The target is a lipoyl-binding domain-containing protein from Actinomycetota.

Target sequence: MAIDITVPDISGEPAEVYLSEWLVGVGDEVAEGASIAVIEADKAQVEIITPSAGRVVTLHAQPDDQIRVGQVIAVLESP

Starting nanobody sequence: QVQLQESGGGLVQAGGSLRLSCAASGSSFTMDRMGWYRQAPGKQRELVAHSYVDGSIYYADSVKGRFTISRDNAKNTVYLQMNSLKPEDTAVYYCNALEYMSTTYLVRYWGQGTQVTVSS

Every structure and binding outcome here is a prediction from a modelled interface, and none is measured.

## Candidate 1: p.Tyr105Arg

The starting nanobody receives p.Tyr105Arg in CDR3, and predicted binding declines. The original tyrosine rests against a nonpolar patch formed by target Pro8, Ile10 and Val46. With arginine, the binder cannot be placed reliably, so its new contacts are unknown. A charged side chain probably suits this patch less well than an aromatic ring. The starting design remains the current lead.

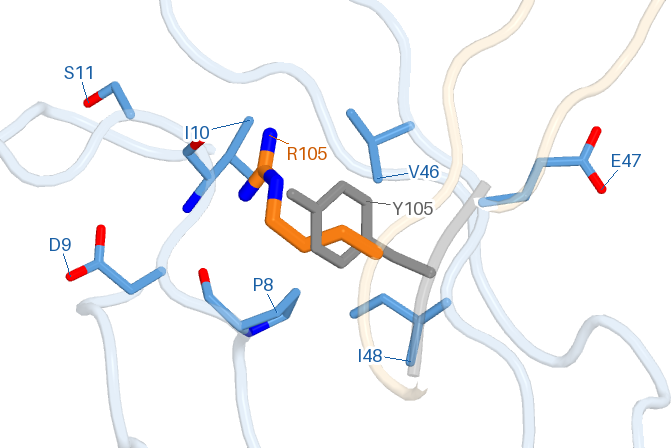
The p.Tyr105Arg variant overlaid on the earlier pose, with the old side chain gray, the new one orange and target residues, including Pro8, Ile10 and Val46, blue. Here and below, any dashes link polar atoms that lie close in one sampled model; only those that persist from model to model count as bonds in the text.

## Candidate 2: p.Tyr105Lys + p.Arg108Lys

If the binder takes on p.Tyr105Lys + p.Arg108Lys, its engagement with the target is expected to weaken. In the current lead, CDR3 Arg108 lies against target Val38, Gln45 and Glu47, hydrogen-bonds to Gln45 and forms a salt bridge with Glu47. Lysine keeps the charge but lacks arginine's broad guanidinium group. The variant has no dependable pose and also loses the ring at position 105, so the cost of p.Arg108Lys alone is unknown. Neither mutation is kept.

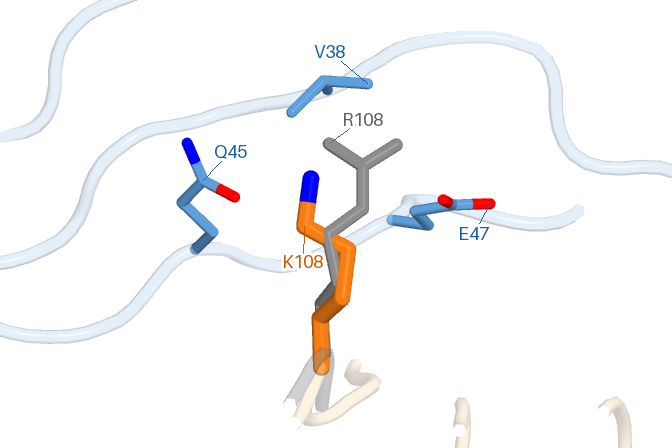
The p.Arg108Lys mutation overlaid on the earlier pose, beside target Val38, Gln45 and Glu47.

## Candidate 3: p.Leu98Arg

The p.Leu98Arg variant is predicted to associate with the target more readily than the current lead. Leucine at this CDR3 position only rests against target Glu47, whereas arginine forms a salt bridge with it, plausibly a better match for an acidic neighbour. Nearby contacts shift too: binder Tyr100 meets target Ile49 and binder Leu106 settles against Glu47, while binder Arg33, in CDR1, loses its own bridge to that glutamate. This variant becomes the current lead.

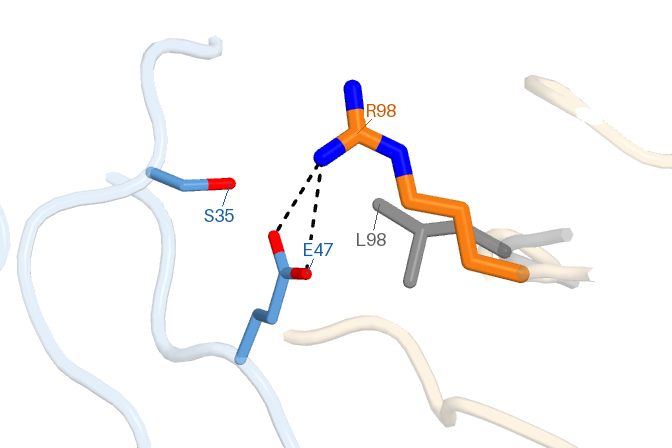
The p.Leu98Arg mutation with target Ser35 and Glu47.

## Candidate 4: p.Leu106Ile

The mutation p.Leu106Ile is made in CDR3, and modelled binding declines. Isoleucine retains the backbone hydrogen bond to target Glu47 and the contact with target Ile49, but loses leucine's packing against Glu47. Binder Arg108 gains a hydrogen bond to target Gln45, which does not make up the difference. Branching close to the backbone may fit less comfortably here. Leucine stays.

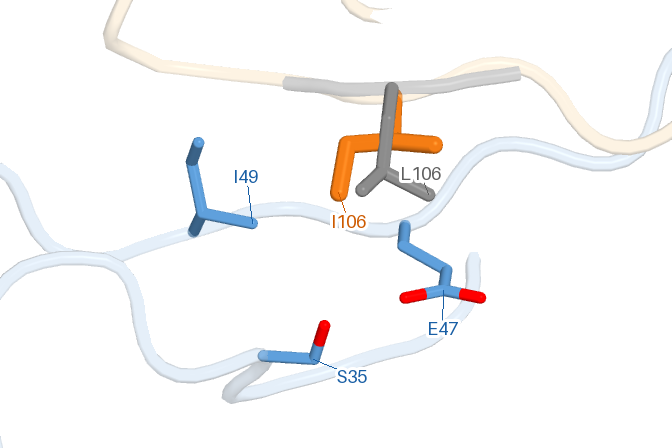
The p.Leu106Ile mutation with target Ser35, Glu47 and Ile49.

## Candidate 5: p.Arg108Phe

With p.Arg108Phe, engagement is expected to be severely impaired. Binder Arg108 spans target Val38, Gln45 and Glu47, pairing with the backbone of Gln45 and the charge of Glu47. Phenylalanine offers bulk but cannot form a salt bridge, a likely reason for the drop, although the variant yields no reliable structure to confirm it. The mutation is discarded.

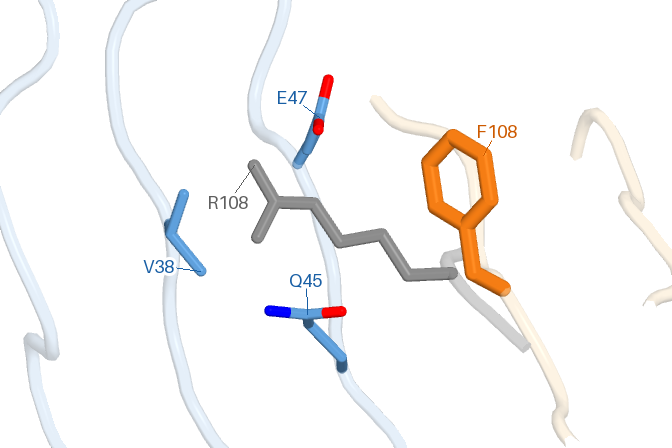
The p.Arg108Phe mutation with target Val38, Gln45 and Glu47.

## Candidate 6: p.Ser102Ile

The p.Ser102Ile variant is predicted to associate far less readily than the current lead. Ser102, in CDR3, only grazes target Ile49, and the isoleucine variant has no well-defined placement. So faint a contact does not explain so large a loss; the loop may need a small or polar residue here to hold its shape. Serine is retained.

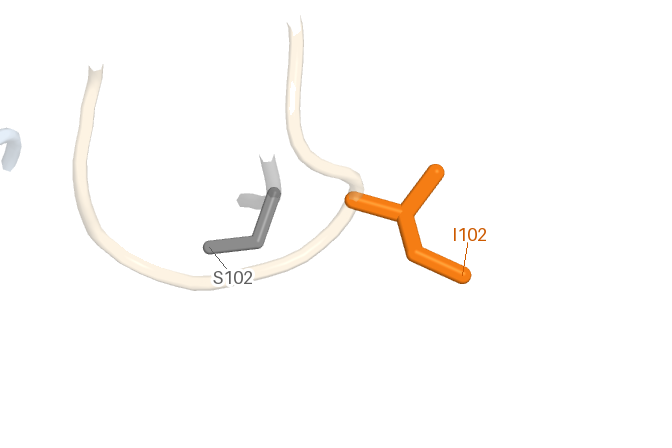
The p.Ser102Ile mutation, with no target residue near enough to draw.

## Candidate 7: p.Tyr105Gly

The binder receives p.Tyr105Gly, and the computed outcome is a steep decline in binding. Glycine removes the side chain that covers target Pro8, Ile10 and Val46, and no trustworthy pose emerges. The patch is probably left bare, and extra backbone flexibility may also unsettle CDR3. The current lead is unchanged.

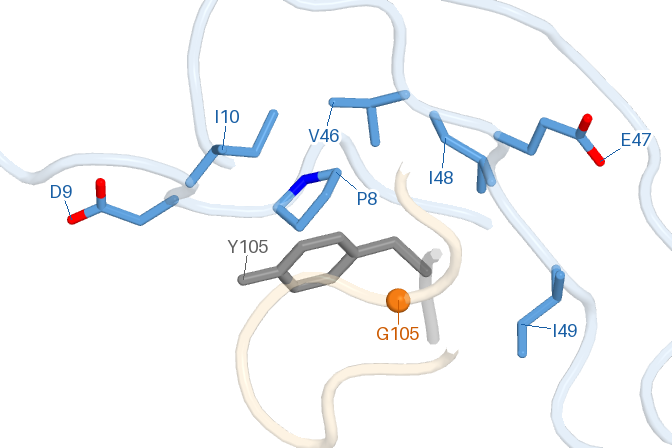
The p.Tyr105Gly variant overlaid on the earlier pose, near target Pro8, Ile10 and Val46.

## Candidate 8: p.Tyr100Asp + p.Tyr105Arg

If the binder adopts p.Tyr100Asp + p.Tyr105Arg, its predicted engagement is greatly impaired. Both CDR3 tyrosines contact nonpolar target residues: Tyr100 meets Ile49, and Tyr105 covers Pro8, Ile10 and Val46. Charged replacements probably suit neither site, though their contacts cannot be modelled with confidence. The arginine is already unfavorable alone in the starting design, but the aspartate's share is not isolated. Both are dropped.

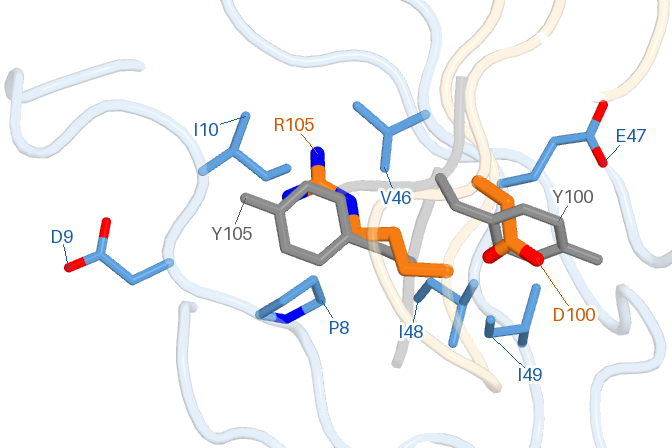
The p.Tyr100Asp + p.Tyr105Arg variant overlaid on the earlier pose, near target Pro8, Ile10, Val46 and Ile49.

## Candidate 9: p.Leu106Glu

The p.Leu106Glu variant is expected to bind much less readily than the current lead. Binder Leu106 pairs with the backbone of target Glu47 and lies against both Glu47 and Ile49. Glutamate would put a negative charge beside the target's own, so repulsion is a reasonable inference, though the variant's placement is uncertain. It is not carried forward.

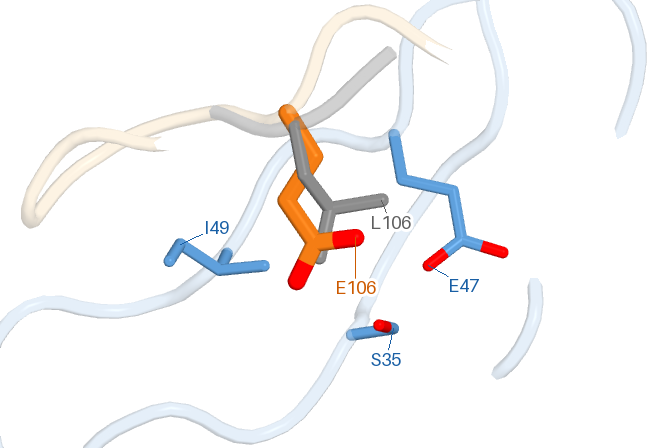
The p.Leu106Glu mutation with target Ser35, Glu47 and Ile49.

## Candidate 10: p.Tyr105Phe

The mutation p.Tyr105Phe is introduced, and predicted binding is essentially unchanged. Phenylalanine covers target Pro8, Ile10 and Val46 as tyrosine does, and binder Arg108 gains a hydrogen bond to target Gln45. Set beside the arginine and glycine results, this suggests that the ring matters and the hydroxyl is dispensable. The current lead keeps tyrosine.

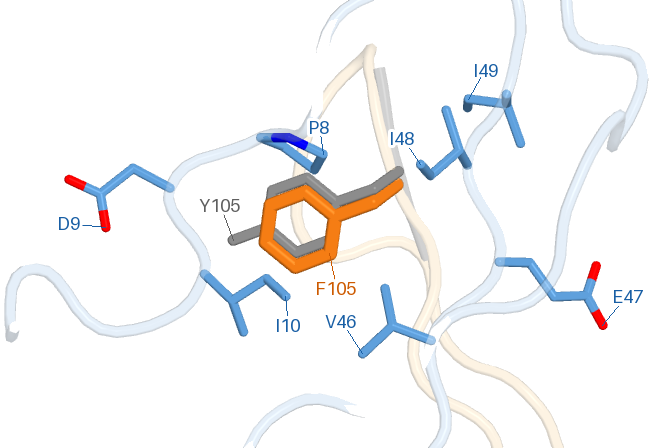
The p.Tyr105Phe mutation among target residues including Pro8, Ile10 and Val46.

## Candidate 11: p.Thr103Asp

If the binder takes on p.Thr103Asp, its engagement is expected to be preserved. This CDR3 threonine brushes target Ile49, Thr50 and Pro51, and aspartate stays in light contact with Ile49 and Pro51. Binder Arg98 and Arg108 gain hydrogen bonds to target Ser35 and Gln45, respectively, without a clear net benefit. This peripheral site appears to tolerate a charge, but threonine stays.

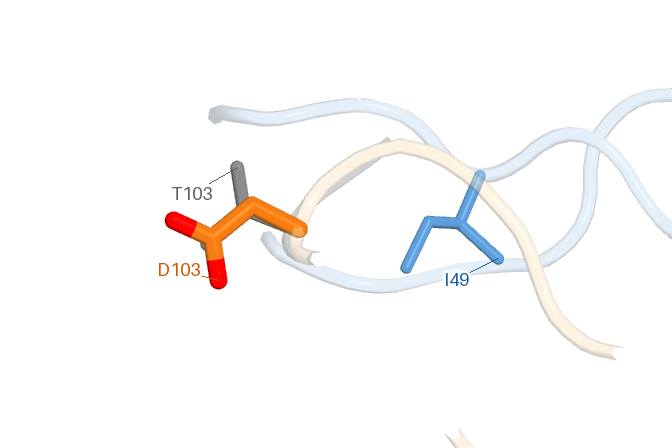
The p.Thr103Asp mutation with target Ile49.

## Candidate 12: p.Arg108Gln

The p.Arg108Gln variant is predicted to associate less readily than the current lead. Glutamine hydrogen-bonds to target Glu47 but gives up arginine's salt bridge, its backbone bond to target Gln45 and its packing across Val38, Gln45 and Glu47. Binder Arg98 also loses its bridge to Glu47, while binder Tyr105 gains contact with target Ile48. A shorter, neutral side chain seems only a partial substitute, and arginine is retained.

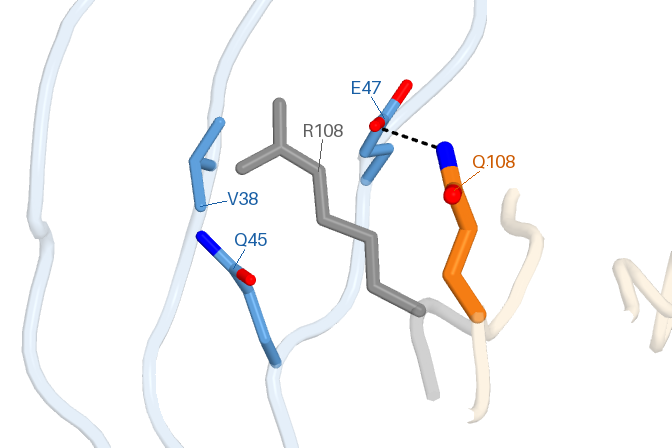
The p.Arg108Gln mutation with target Val38, Gln45 and Glu47.

## Candidate 13: p.Glu99Gln + p.Leu106Lys

CDR3 receives p.Glu99Gln + p.Leu106Lys, and modelled binding improves. Binder position 99 makes no lasting target contact before or after. Lys106 keeps the backbone bond to target Glu47 and the contact with target Ile49, though not leucine's packing against Glu47, and binder Arg108 gains a hydrogen bond to target Gln45.

Both mutations make the loop more positive, which may suit this acidic target, although no new salt bridge appears. Neither can be credited alone, and both join p.Leu98Arg in the current lead.

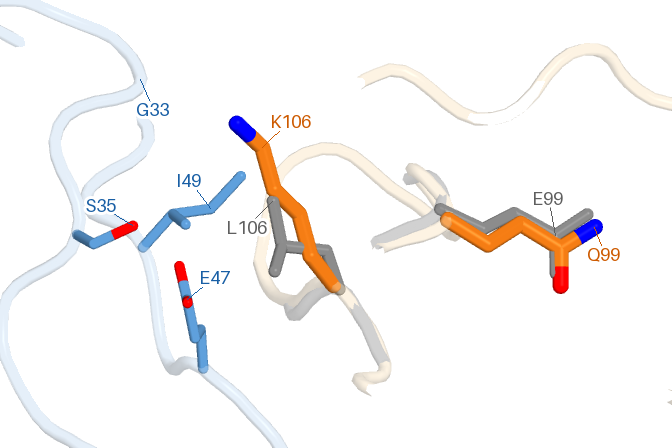
The p.Glu99Gln + p.Leu106Lys mutations with target Gly33, Ser35, Glu47 and Ile49.

## Candidate 14: p.Arg108Phe

If the updated lead takes on p.Arg108Phe, engagement is expected to fall sharply. Here binder Arg108 lies along target Gln45 and Glu47, with hydrogen bonds to the former and a salt bridge to the latter. Phenylalanine again leaves the pose unresolved. The added positive charge nearby apparently cannot replace arginine's specific contacts, so the mutation is set aside.

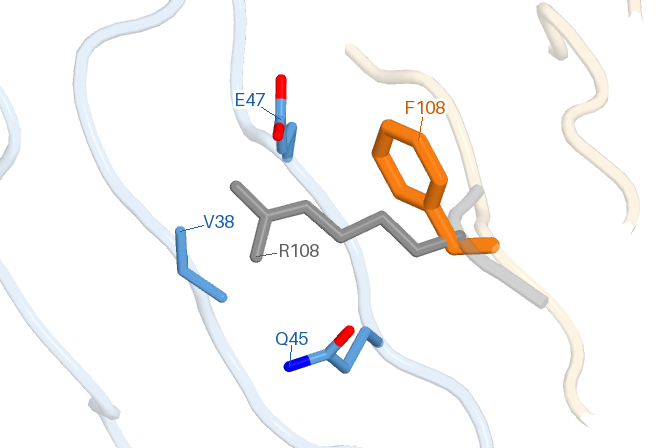
The p.Arg108Phe mutation beside target Val38, Gln45 and Glu47.

## Candidate 15: p.Lys106His

The p.Lys106His variant is predicted to associate far less readily than the current lead. Histidine preserves both the backbone bond to target Glu47 and the contact with target Ile49, while binder Arg108 loses a hydrogen bond to target Gln45. That small change hardly explains the size of the drop. A rigid, mostly neutral ring may fit less well than the flexible chain of lysine, which stays.

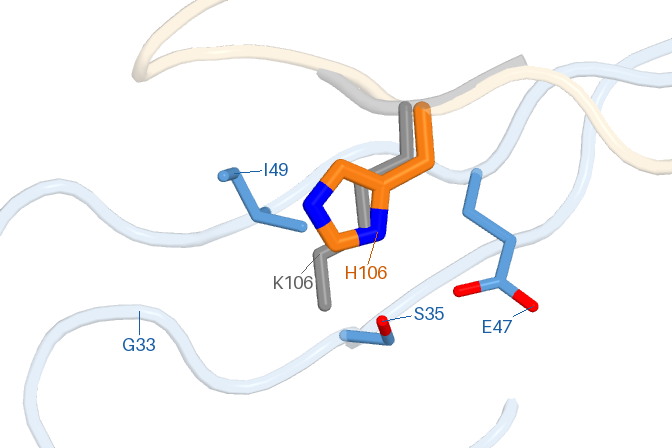
The p.Lys106His mutation with target Gly33, Ser35, Glu47 and Ile49.

## Candidate 16: p.Phe29Asp

The mutation p.Phe29Asp is made in CDR1, and predicted binding improves. Neither phenylalanine nor aspartate maintains contact with the target, so the contacts offer no explanation. An indirect effect on loop conformation is possible. The mutation is carried forward.

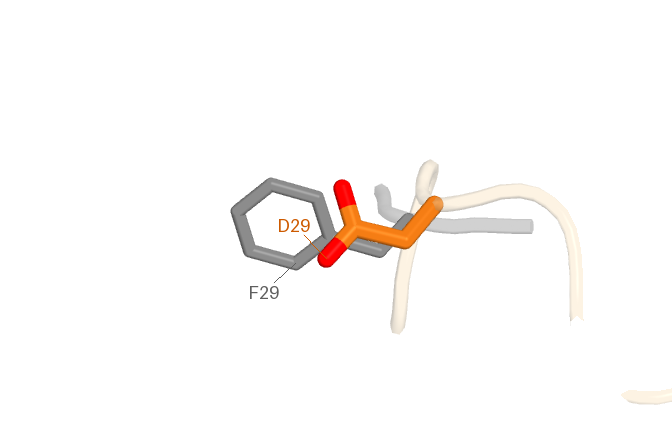
The p.Phe29Asp mutation, with no target residue near enough to draw.

## The resulting design and what the predictions favor

The best design is candidate 16, carrying p.Phe29Asp + p.Leu98Arg + p.Glu99Gln + p.Leu106Lys. Its predicted binding is far better than that of the starting nanobody, with moderate confidence in the modelled interface.

Final nanobody sequence: QVQLQESGGGLVQAGGSLRLSCAASGSSDTMDRMGWYRQAPGKQRELVAHSYVDGSIYYADSVKGRFTISRDNAKNTVYLQMNSLKPEDTAVYYCNARQYMSTTYKVRYWGQGTQVTVSS

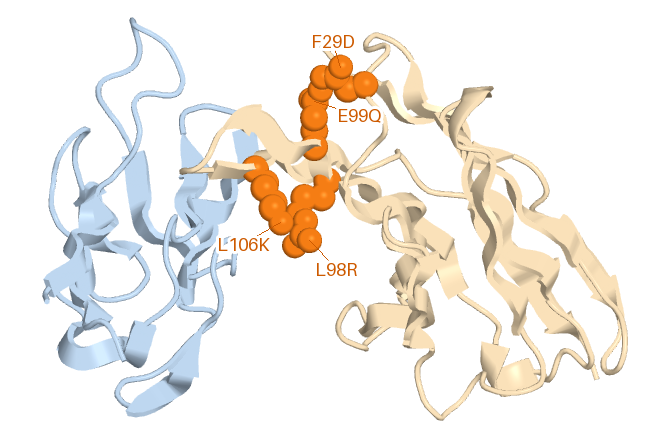
The whole final complex, with the target pale blue, the binder pale orange and the side chains that differ from the start as orange spheres.

The predictions favor a CDR3 that runs along the target strand from Gln45 to Ile49. Binder Thr104, Lys106 and Arg108 make backbone hydrogen bonds with target Ile49, Glu47 and Gln45, respectively, and the binder's framework Trp110 adds a hydrogen bond to Gln45.

Around target Glu47, they favor positive side chains. Binder Arg98 and Arg108 form salt bridges with it, as does Arg33, whose bridge is present again in the final model. Arginine is preferred to leucine at position 98, and to glutamine and especially phenylalanine at 108. Over target Pro8, Ile10 and Val46, they favor an aromatic ring at binder position 105, where tyrosine and phenylalanine serve about equally.

Binder position 106 is selective beyond its backbone bond. Lysine, tested together with Gln99, fares best, followed by leucine; isoleucine is worse, and glutamate and histidine bring large predicted losses. Charge appears to matter by location, since aspartate is tolerated at binder position 103 and favored, for unexplained reasons, at 29.

The predictions therefore argue for keeping the strand pairing, the arginines around target Glu47 and the ring on the nonpolar patch. On the binder, they argue against glycine or a positive charge at 105, an acid or histidine at 106, isoleucine at 102 and giving up Arg108.